The site on this target, a HEPN AbiU2-like domain-containing protein from Bacteroidota, is a mostly helical surface where aliphatic and aromatic side chains lie beside charged and polar ones. A binder has to cover the nonpolar patches while satisfying the polar groups that it shields from water. The binder here is a 124-residue nanobody, numbered sequentially rather than by an antibody scheme. All structures and binding changes are computed, not measured.

Target sequence: MNSFNNMNESMIFQIARFISIYDIYKNLICSNLGEKYTINKDFSKENMLILFLSSMYSLFDDQKNAQSIKKITFKNIENEKLRKEIIGNWSEIEESIKKIRHNIGFHTSKKVEGQKSATSEFNKIGQKPFELTIKLINLYFKYLKNKDNHI

Starting nanobody: DVQLVESGGGLVQPGGSLRLSCAYSGSTFGIGRMDWYRQAPGKERELVAGILLRFLGLADSTNYADSVKGRFTISRDSAKNTVYLQMNSLKPEDTAVYYCNAQKAGLLGYTEYWGQGTQVTVSS

Modelled complex:
């Protein structure tokens, strides 16, 4: 209940950082950077995917994140409703995200097997991680709009 | 799915200008890059200009084919879900069908979407 603006702003900052990471990941997937640079493009995509999934997980980790989405509530009814929806959607995918992150992090000798396992796990949850990302973006902008309208 | 609609093509004299538009609609979340391609009769489709779409007010990143650098400018209006190609100092060799392309990010790859194209003819 006693979430002051600074605590809500800290959590919103974490969401903004997550959105920035998703933006970079999205653009890496949609770019041809690998041809100019010697670094393996698939390896770079895997690293950014791990960062994207880790930053998503961190938003909900109420053991290590005092300003997690699970701990910081909103006074605004619409923002609080969206927060609860986001938590519910996360609970549906949390275990799958853990598995995907682990399997992509396999060492080189198991890389192909890890990627196949991660792809299979993503097929189980489909577009839910991206739908959750949309909701996080909506919460970010809705919070900013309601904050500006406060008298 | 993503839908792309090009407009703004036509007939123009050498040295003239045109602005092409590509409106994108549908399931547009995750589009990370949009490109203009062109294809002249009997030639392969070639990239003309590209734009990386950024969130949170970050400046978009653009790139151009050498043959159009300095004459063409790609830009976007995110409020209108539209990408533009401003073409100045047009030459007869710019005559082609111009196609809009969008790349929508998935997990480790992307899906491409194409418009139907718009004809640009540069002739006296």
């Amino acid at each position: 209940m006693n979430s002051f603006n600074n605590m809500n702003e800290s959590m919103i900052f974490q969401i903004a950082r997550f959105i920035s990471i998703y933006d970079i990941y999205k653009n890496l997937i949609c770019s041809n950077l690998g041809e100019k640079y010697t670094i393996n493009k698939d390896f770079s995509k895997e690293n950014m995917l791990i960062l994207f999934l880790s930053s998503m997980y961190s938003l909900f980790d109420d053991q290590k994140n005092a300003q997690s989405i699970k701990k910081i509530t909103f006074k605004n009814i619409e923002n609080e409703k969206l927060r609860k929806e986001i938590i519910g959607n996360w609970s549906e995918i949390e275990e799958s995200i853990k598995k995907i992150r682990h399997n992509i992090g396999f060492h080189t000798s198991k890389k192909v097997e890890g990627q196949k396992s991660a792809t299979s796990e993503f097929n189980k949850i489909g577009q839910k991680p991206f739908e959750l990302t949309i909701k996080l973006i909506n919460l970010y902008f809705k919070y900013l709009k309601n904050k500006d309208n406060h008298i | 799915d993503v839908q792309l609609v090009e407009s703004g093509g036509g007939l123009v004299q050498p040295g003239g200008s045109l602005r092409l538009s590509c409106a994108y609609s549908g399931s547009t979340f995750g589009i990370g890059r949009m490109d203009w391609y062109r294809q002249a009769p009997g030639k392969e489709r070639e990239l003309v200009a590209g734009i990386l779409l950024r969130f949170l007010g970050l400046a978009d990143s653009t790139n151009y084919a050498d043959s159009v650098k300095g004459r063409f400018t790609i830009s976007r209006d995110s409020a209108k879900n539209t990408v533009y190609l401003q073409m100045n100092s047009l030459k007869p060799e710019d005559t082609a069908v111009y196609y809009c392309n969008a790349q929508k990010a998935g997990l480790l790859g992307y899906t491409e979407y194409w418009g139907q194209g718009t004809q640009v003819t540069v002739s006296s």

Each mutant is made from the baseline, the best design up to that point, and compared with it. All mutations are in the binder.

## Mutant 1: L107->E

The predicted effect of L107->E is reduced target engagement. In CDR3, the leucine lies against target L49 and F122, and its backbone hydrogen-bonds to Y25. Glutamate keeps that bond and the F122 contact but exchanges L49 for F130. The likely cost is a charge placed among nonpolar side chains. The starting design remains the baseline.

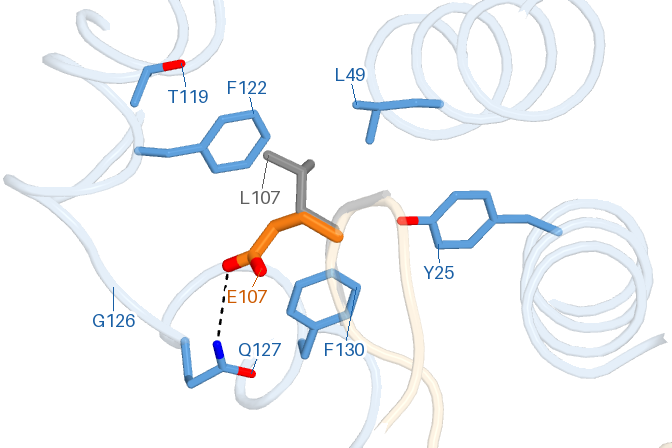
L107->E, with the old side chain in gray, the new one in orange, and target residues including Y25, L49, F122 and F130 in blue. Here and below, any dashes link polar atoms that lie close in one sampled model; the text counts only contacts that most of the models share.

## Mutant 2: F55->I

According to the prediction, F55->I makes the binder better at holding the target. The CDR2 phenylalanine contacts target Y22, D23 and K26, with a backbone hydrogen bond to D23. Isoleucine loses that bond and sits against I19 and D23, while binder F29 gains target F130 and binder L56 gains target F141. The smaller side chain may let the surrounding nonpolar groups settle better. This mutant becomes the baseline.

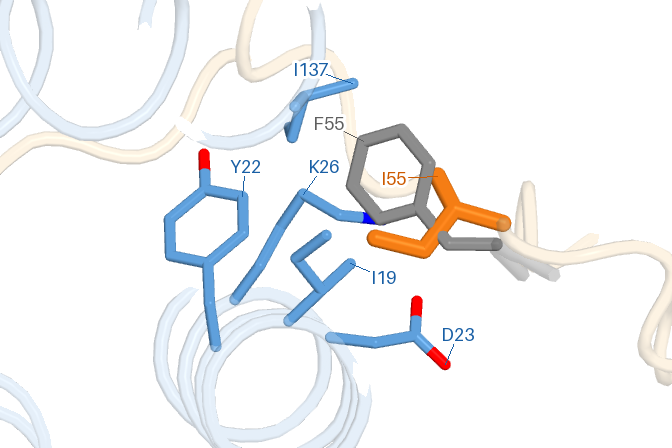
F55->I with target I19, Y22, D23, K26 and I137.

## Mutant 3: G32->E

If G32->E is introduced, binding is expected to weaken sharply. This CDR1 glycine grazes target K26, N27 and C30. The mutant cannot be placed on the target with confidence, so its contacts are unknown. There may be no room for a long side chain, or the loop may need a conformation that glycine permits. Glycine stays.

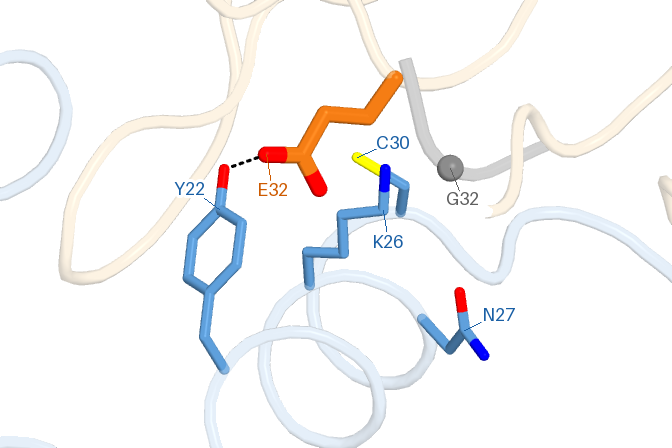
G32->E with target Y22, K26, N27 and C30.

## Mutant 4: R54->K + L107->V + Y110->V

The modelled complex bearing R54->K + L107->V + Y110->V is likely looser than the baseline. In CDR2, R54 forms a salt bridge with target D23, whereas lysine rests against N27. In CDR3, V107 still meets target F122 and F130, but both it and binder G106 lose their backbone hydrogen bonds to target Y25. V110 keeps the tyrosine's contact with target I29 but not with C30. Any of these losses could contribute, and none of the mutations is kept.

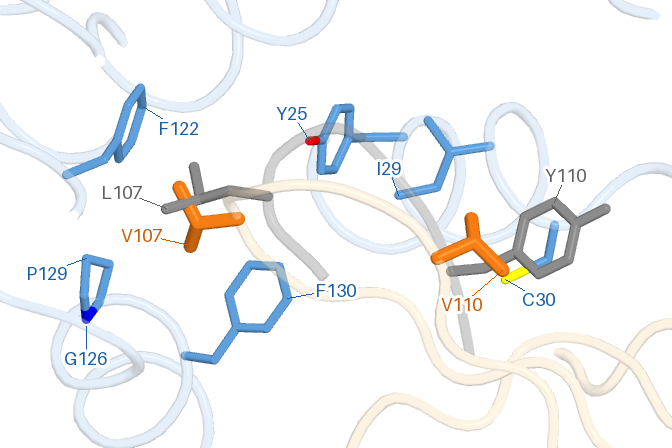
L107->V and Y110->V with target Y25, I29, C30, F122 and F130.

## Mutant 5: F29->L

For F29->L, the computed verdict is neutral. The CDR1 phenylalanine spans target Y22, F130, T133, I134 and I137. Leucine reaches only I134, while binder L56 picks up target S20. The ring's broad coverage apparently matters less than its extent suggests. The baseline is unchanged.

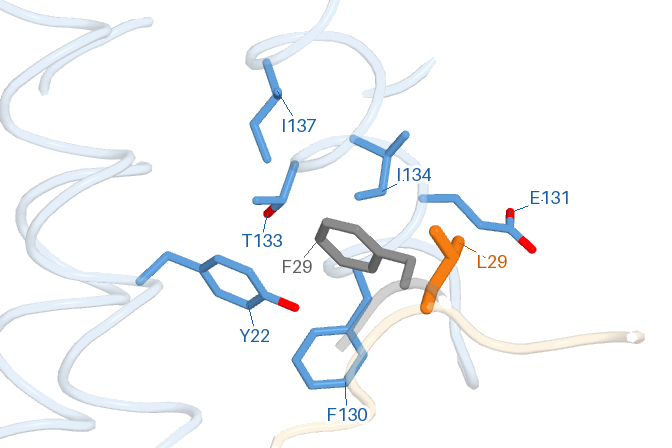
F29->L with target Y22, F130, T133, I134 and I137.

## Mutant 6: Q103->K

The predicted effect of Q103->K is improved target engagement. Glutamine and lysine both lie against target C30 from this CDR3 position, and no new salt bridge appears, so the contacts do not explain the gain. Q103->K joins F55->I in the baseline.

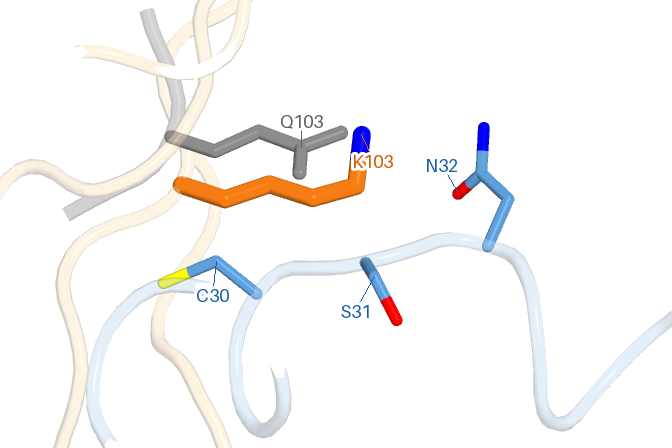
Q103->K with target C30, S31 and N32.

## Mutant 7: G32->Q

According to the prediction, G32->Q makes the binder far worse at holding the target. Where glycine fits close to target K26, N27 and C30, glutamine yields no reliable arrangement of the complex. Since this neutral residue fares as glutamate does, size or backbone geometry is a likelier cause than charge. The mutation is dropped.

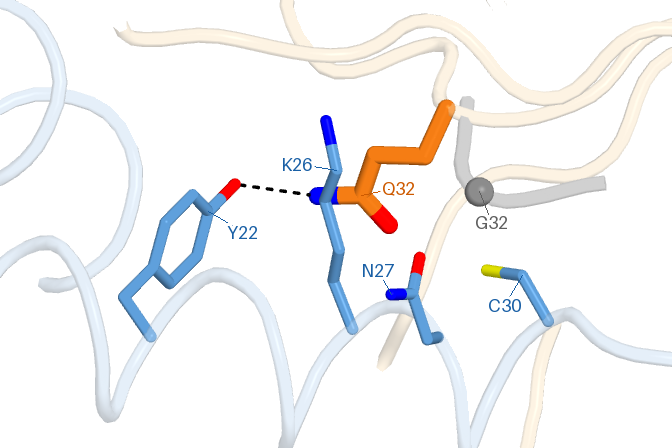
G32->Q with target Y22, K26, N27 and C30.

## Mutant 8: G30->N + L58->V + L107->S

If G30->N + L58->V + L107->S is introduced, binding is expected to stay about the same. In CDR1, G30 only skims the surface, whereas N30 hydrogen-bonds to target Q127 and touches F130. Neighboring binder F29 trades target Y22, T133 and I137 for E131. In CDR2, V58 loses the leucine's faint contact with target D23. S107 retains the backbone bond to target Y25 and the F122 contact, but not F130. Gains and losses may cancel, and the baseline stands.

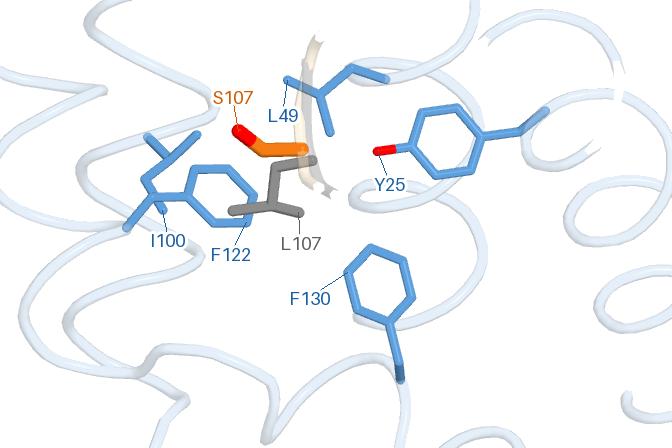
L107->S with target Y25, L49, F122 and F130.

## Mutant 9: A105->P

The modelled complex bearing A105->P is likely looser than the baseline. The CDR3 alanine contacts target K26 and I29, and proline adds C30 and F130. Binder F29, however, loses target Y22, F130 and T133. Proline may disturb the fit of the adjacent loop in this sequence context, though the contacts do not settle the cause. The baseline keeps alanine.

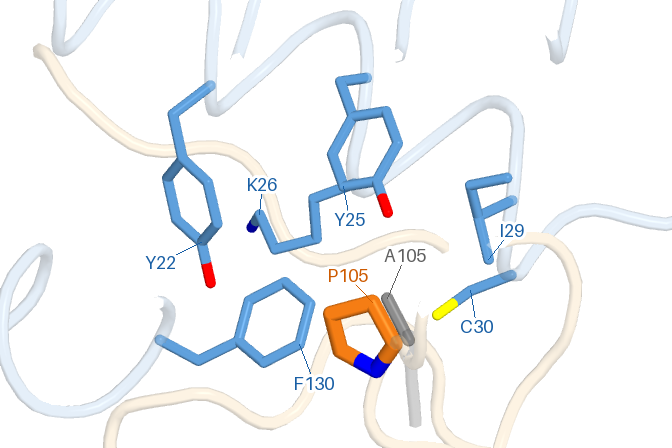
A105->P with target Y22, K26, I29, C30 and F130.

## Mutant 10: R33->H + R54->N + K103->Y

For R33->H + R54->N + K103->Y, the computed verdict is a loss. Binder positions 33, in CDR1, and 103 touch target C30 before and after. N54 replaces the salt bridge to target D23 with a hydrogen bond to N27. The missing bridge is a plausible cause, but so is removal of the favorable K103, and the effects cannot be separated. The set is discarded.

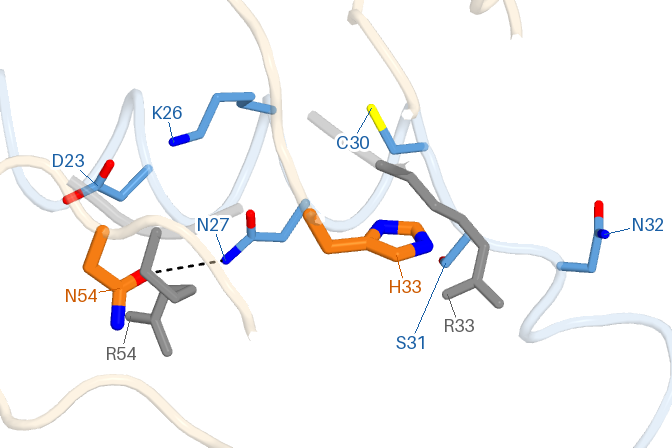
R54->N and R33->H with target D23, K26, N27 and C30.

## Mutant 11: K104->V

With K104->V, predicted target engagement is comparable to the baseline. Either side chain at this CDR3 position merely brushes target C30, which may explain the tolerance. Elsewhere, binder F29 exchanges target Y22, F130 and T133 for F141, and binder I55 gains target K26. The mutation is not carried forward.

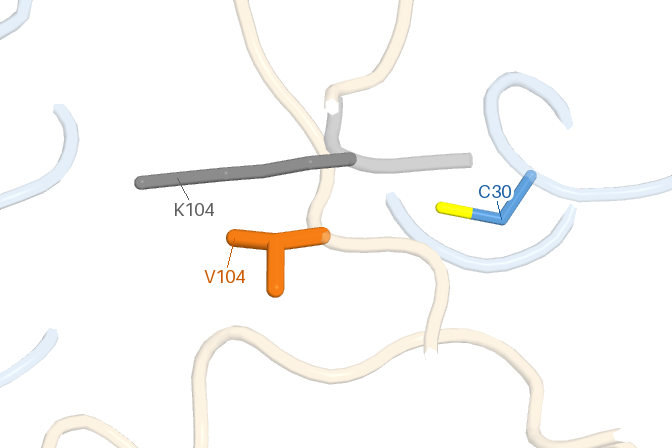
K104->V with target C30.

## Mutant 12: T111->I

According to the prediction, T111->I makes the binder no better or worse at holding the target. Neither residue makes a persistent contact from this part of CDR3, so the added hydrophobic surface presumably has no partner. Threonine stays.

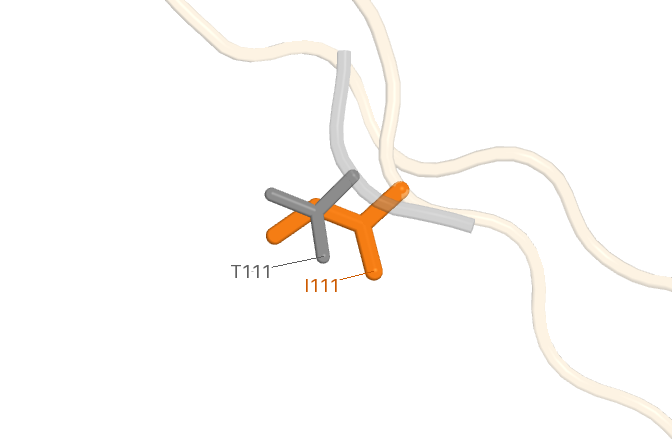
T111->I, with no target residue near enough to be drawn.

## Mutant 13: R54->G

If R54->G is introduced, binding is expected to weaken greatly. Glycine loses the salt bridge and scarcely reaches target D23. Binder L58 moves against target I19 and D23, and binder F29 trades target Y22, T133 and I137 for E131. This mutant isolates position 54 and suggests that the arginine's pairing with D23 is an anchor, one that lysine and asparagine also fail to reproduce. R54 is retained.

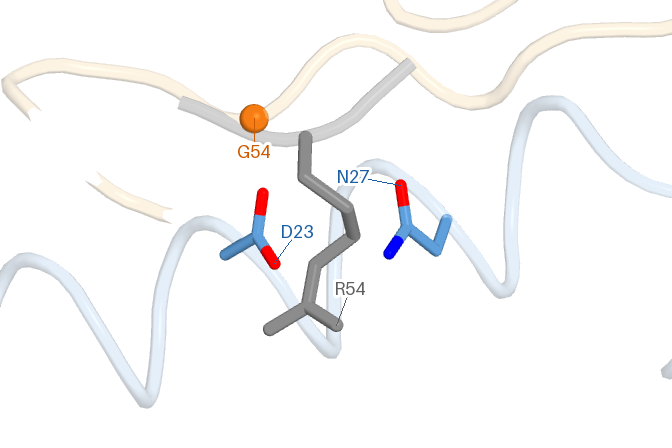
R54->G with target D23 and N27.

## Mutant 14: Y110->P

The modelled complex bearing Y110->P is likely no tighter or looser than the baseline. Tyrosine lies across target I29 and C30, which proline hardly reaches. The ring therefore seems dispensable, hinting that its removal is not the main problem in mutant 4. The baseline is unchanged.

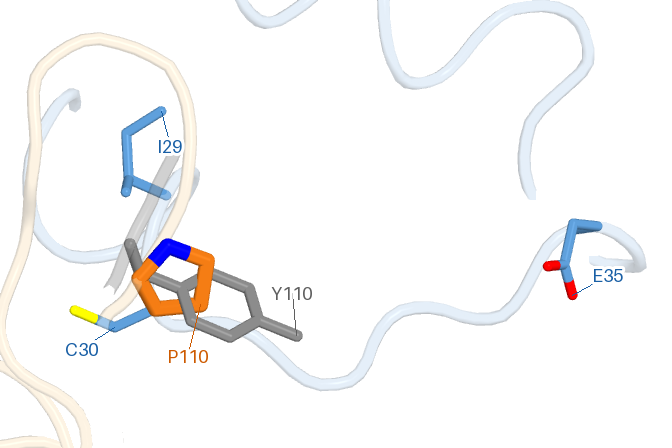
Y110->P with target I29, C30 and E35.

## Mutant 15: G30->S + R33->A + A105->P

For G30->S + R33->A + A105->P, the computed verdict is a gain. S30 meets target I134 in place of glycine's marginal contacts, and A33 keeps the arginine's contact with target C30. P105 retains target K26 and exchanges I29 for C30 and F130. Binder F29 again loses its packing with target Y22, F130 and T133, but now gains F141 and a backbone hydrogen bond to Y22. Binder L52 also reaches target S31.

Because A105->P alone is unfavorable on the same baseline, one or both CDR1 mutations probably accommodate the proline or outweigh its cost. All three are carried forward.

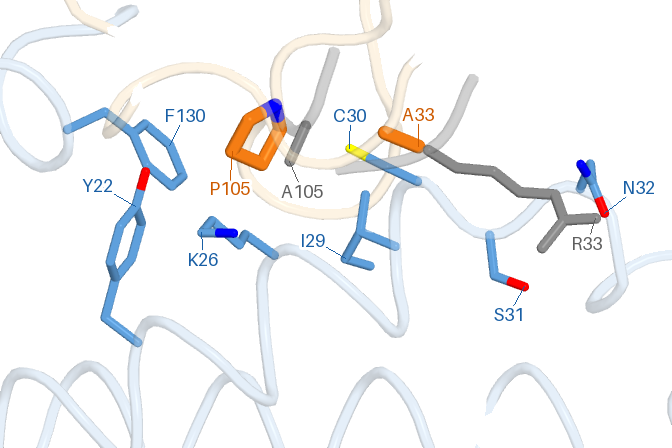
A105->P and R33->A with target K26, I29, C30, S31 and F130.

## The best design and what the target favors

Mutant 15 is the best design overall. It carries G30->S + R33->A + F55->I + Q103->K + A105->P, has a confidently modelled interface, and is predicted to bind far better than the starting nanobody.

Final nanobody: DVQLVESGGGLVQPGGSLRLSCAYSGSTFSIGAMDWYRQAPGKERELVAGILLRILGLADSTNYADSVKGRFTISRDSAKNTVYLQMNSLKPEDTAVYYCNAKKPGLLGYTEYWGQGTQVTVSS

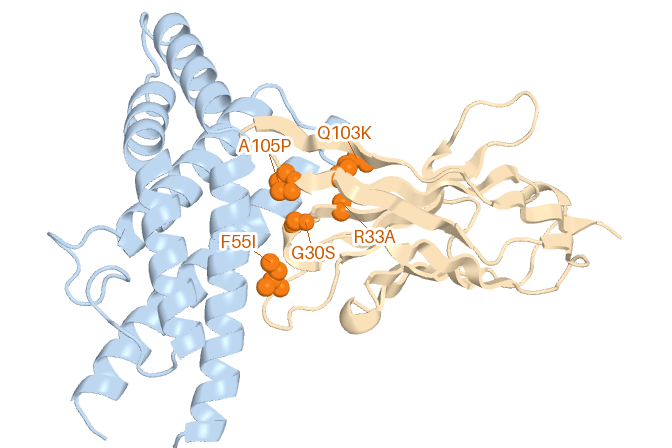
The whole final complex, with the target in pale blue, the binder in pale orange and the side chains that differ from the start as orange spheres.

All three CDRs carry the modelled interface. In CDR2, R54 pairs with target D23, I55 and L56 cover target I19 and its surroundings, and the L53 backbone bonds to target K26 and N27. In CDR1, F29 and S30 cover target I134, I137 and F141, and the G32 backbone bonds to target N27. In CDR3, L107 and L108 meet target L49, F122 and F130, while the G106 and L108 backbones bond to target Y25.

The predictions most strongly favor keeping arginine at binder position 54 and glycine at 32. They prefer isoleucine to phenylalanine at 55 and lysine to glutamine at 103, and they favor an uncharged residue such as leucine at 107. S30, A33 and P105 are supported only as a set. Positions 29, 104, 110 and 111 each tolerate the single mutation tested there. The predictions argue against long side chains at 32, loss of the salt bridge to target D23, a negative charge at 107, and proline at 105 without the accompanying CDR1 changes.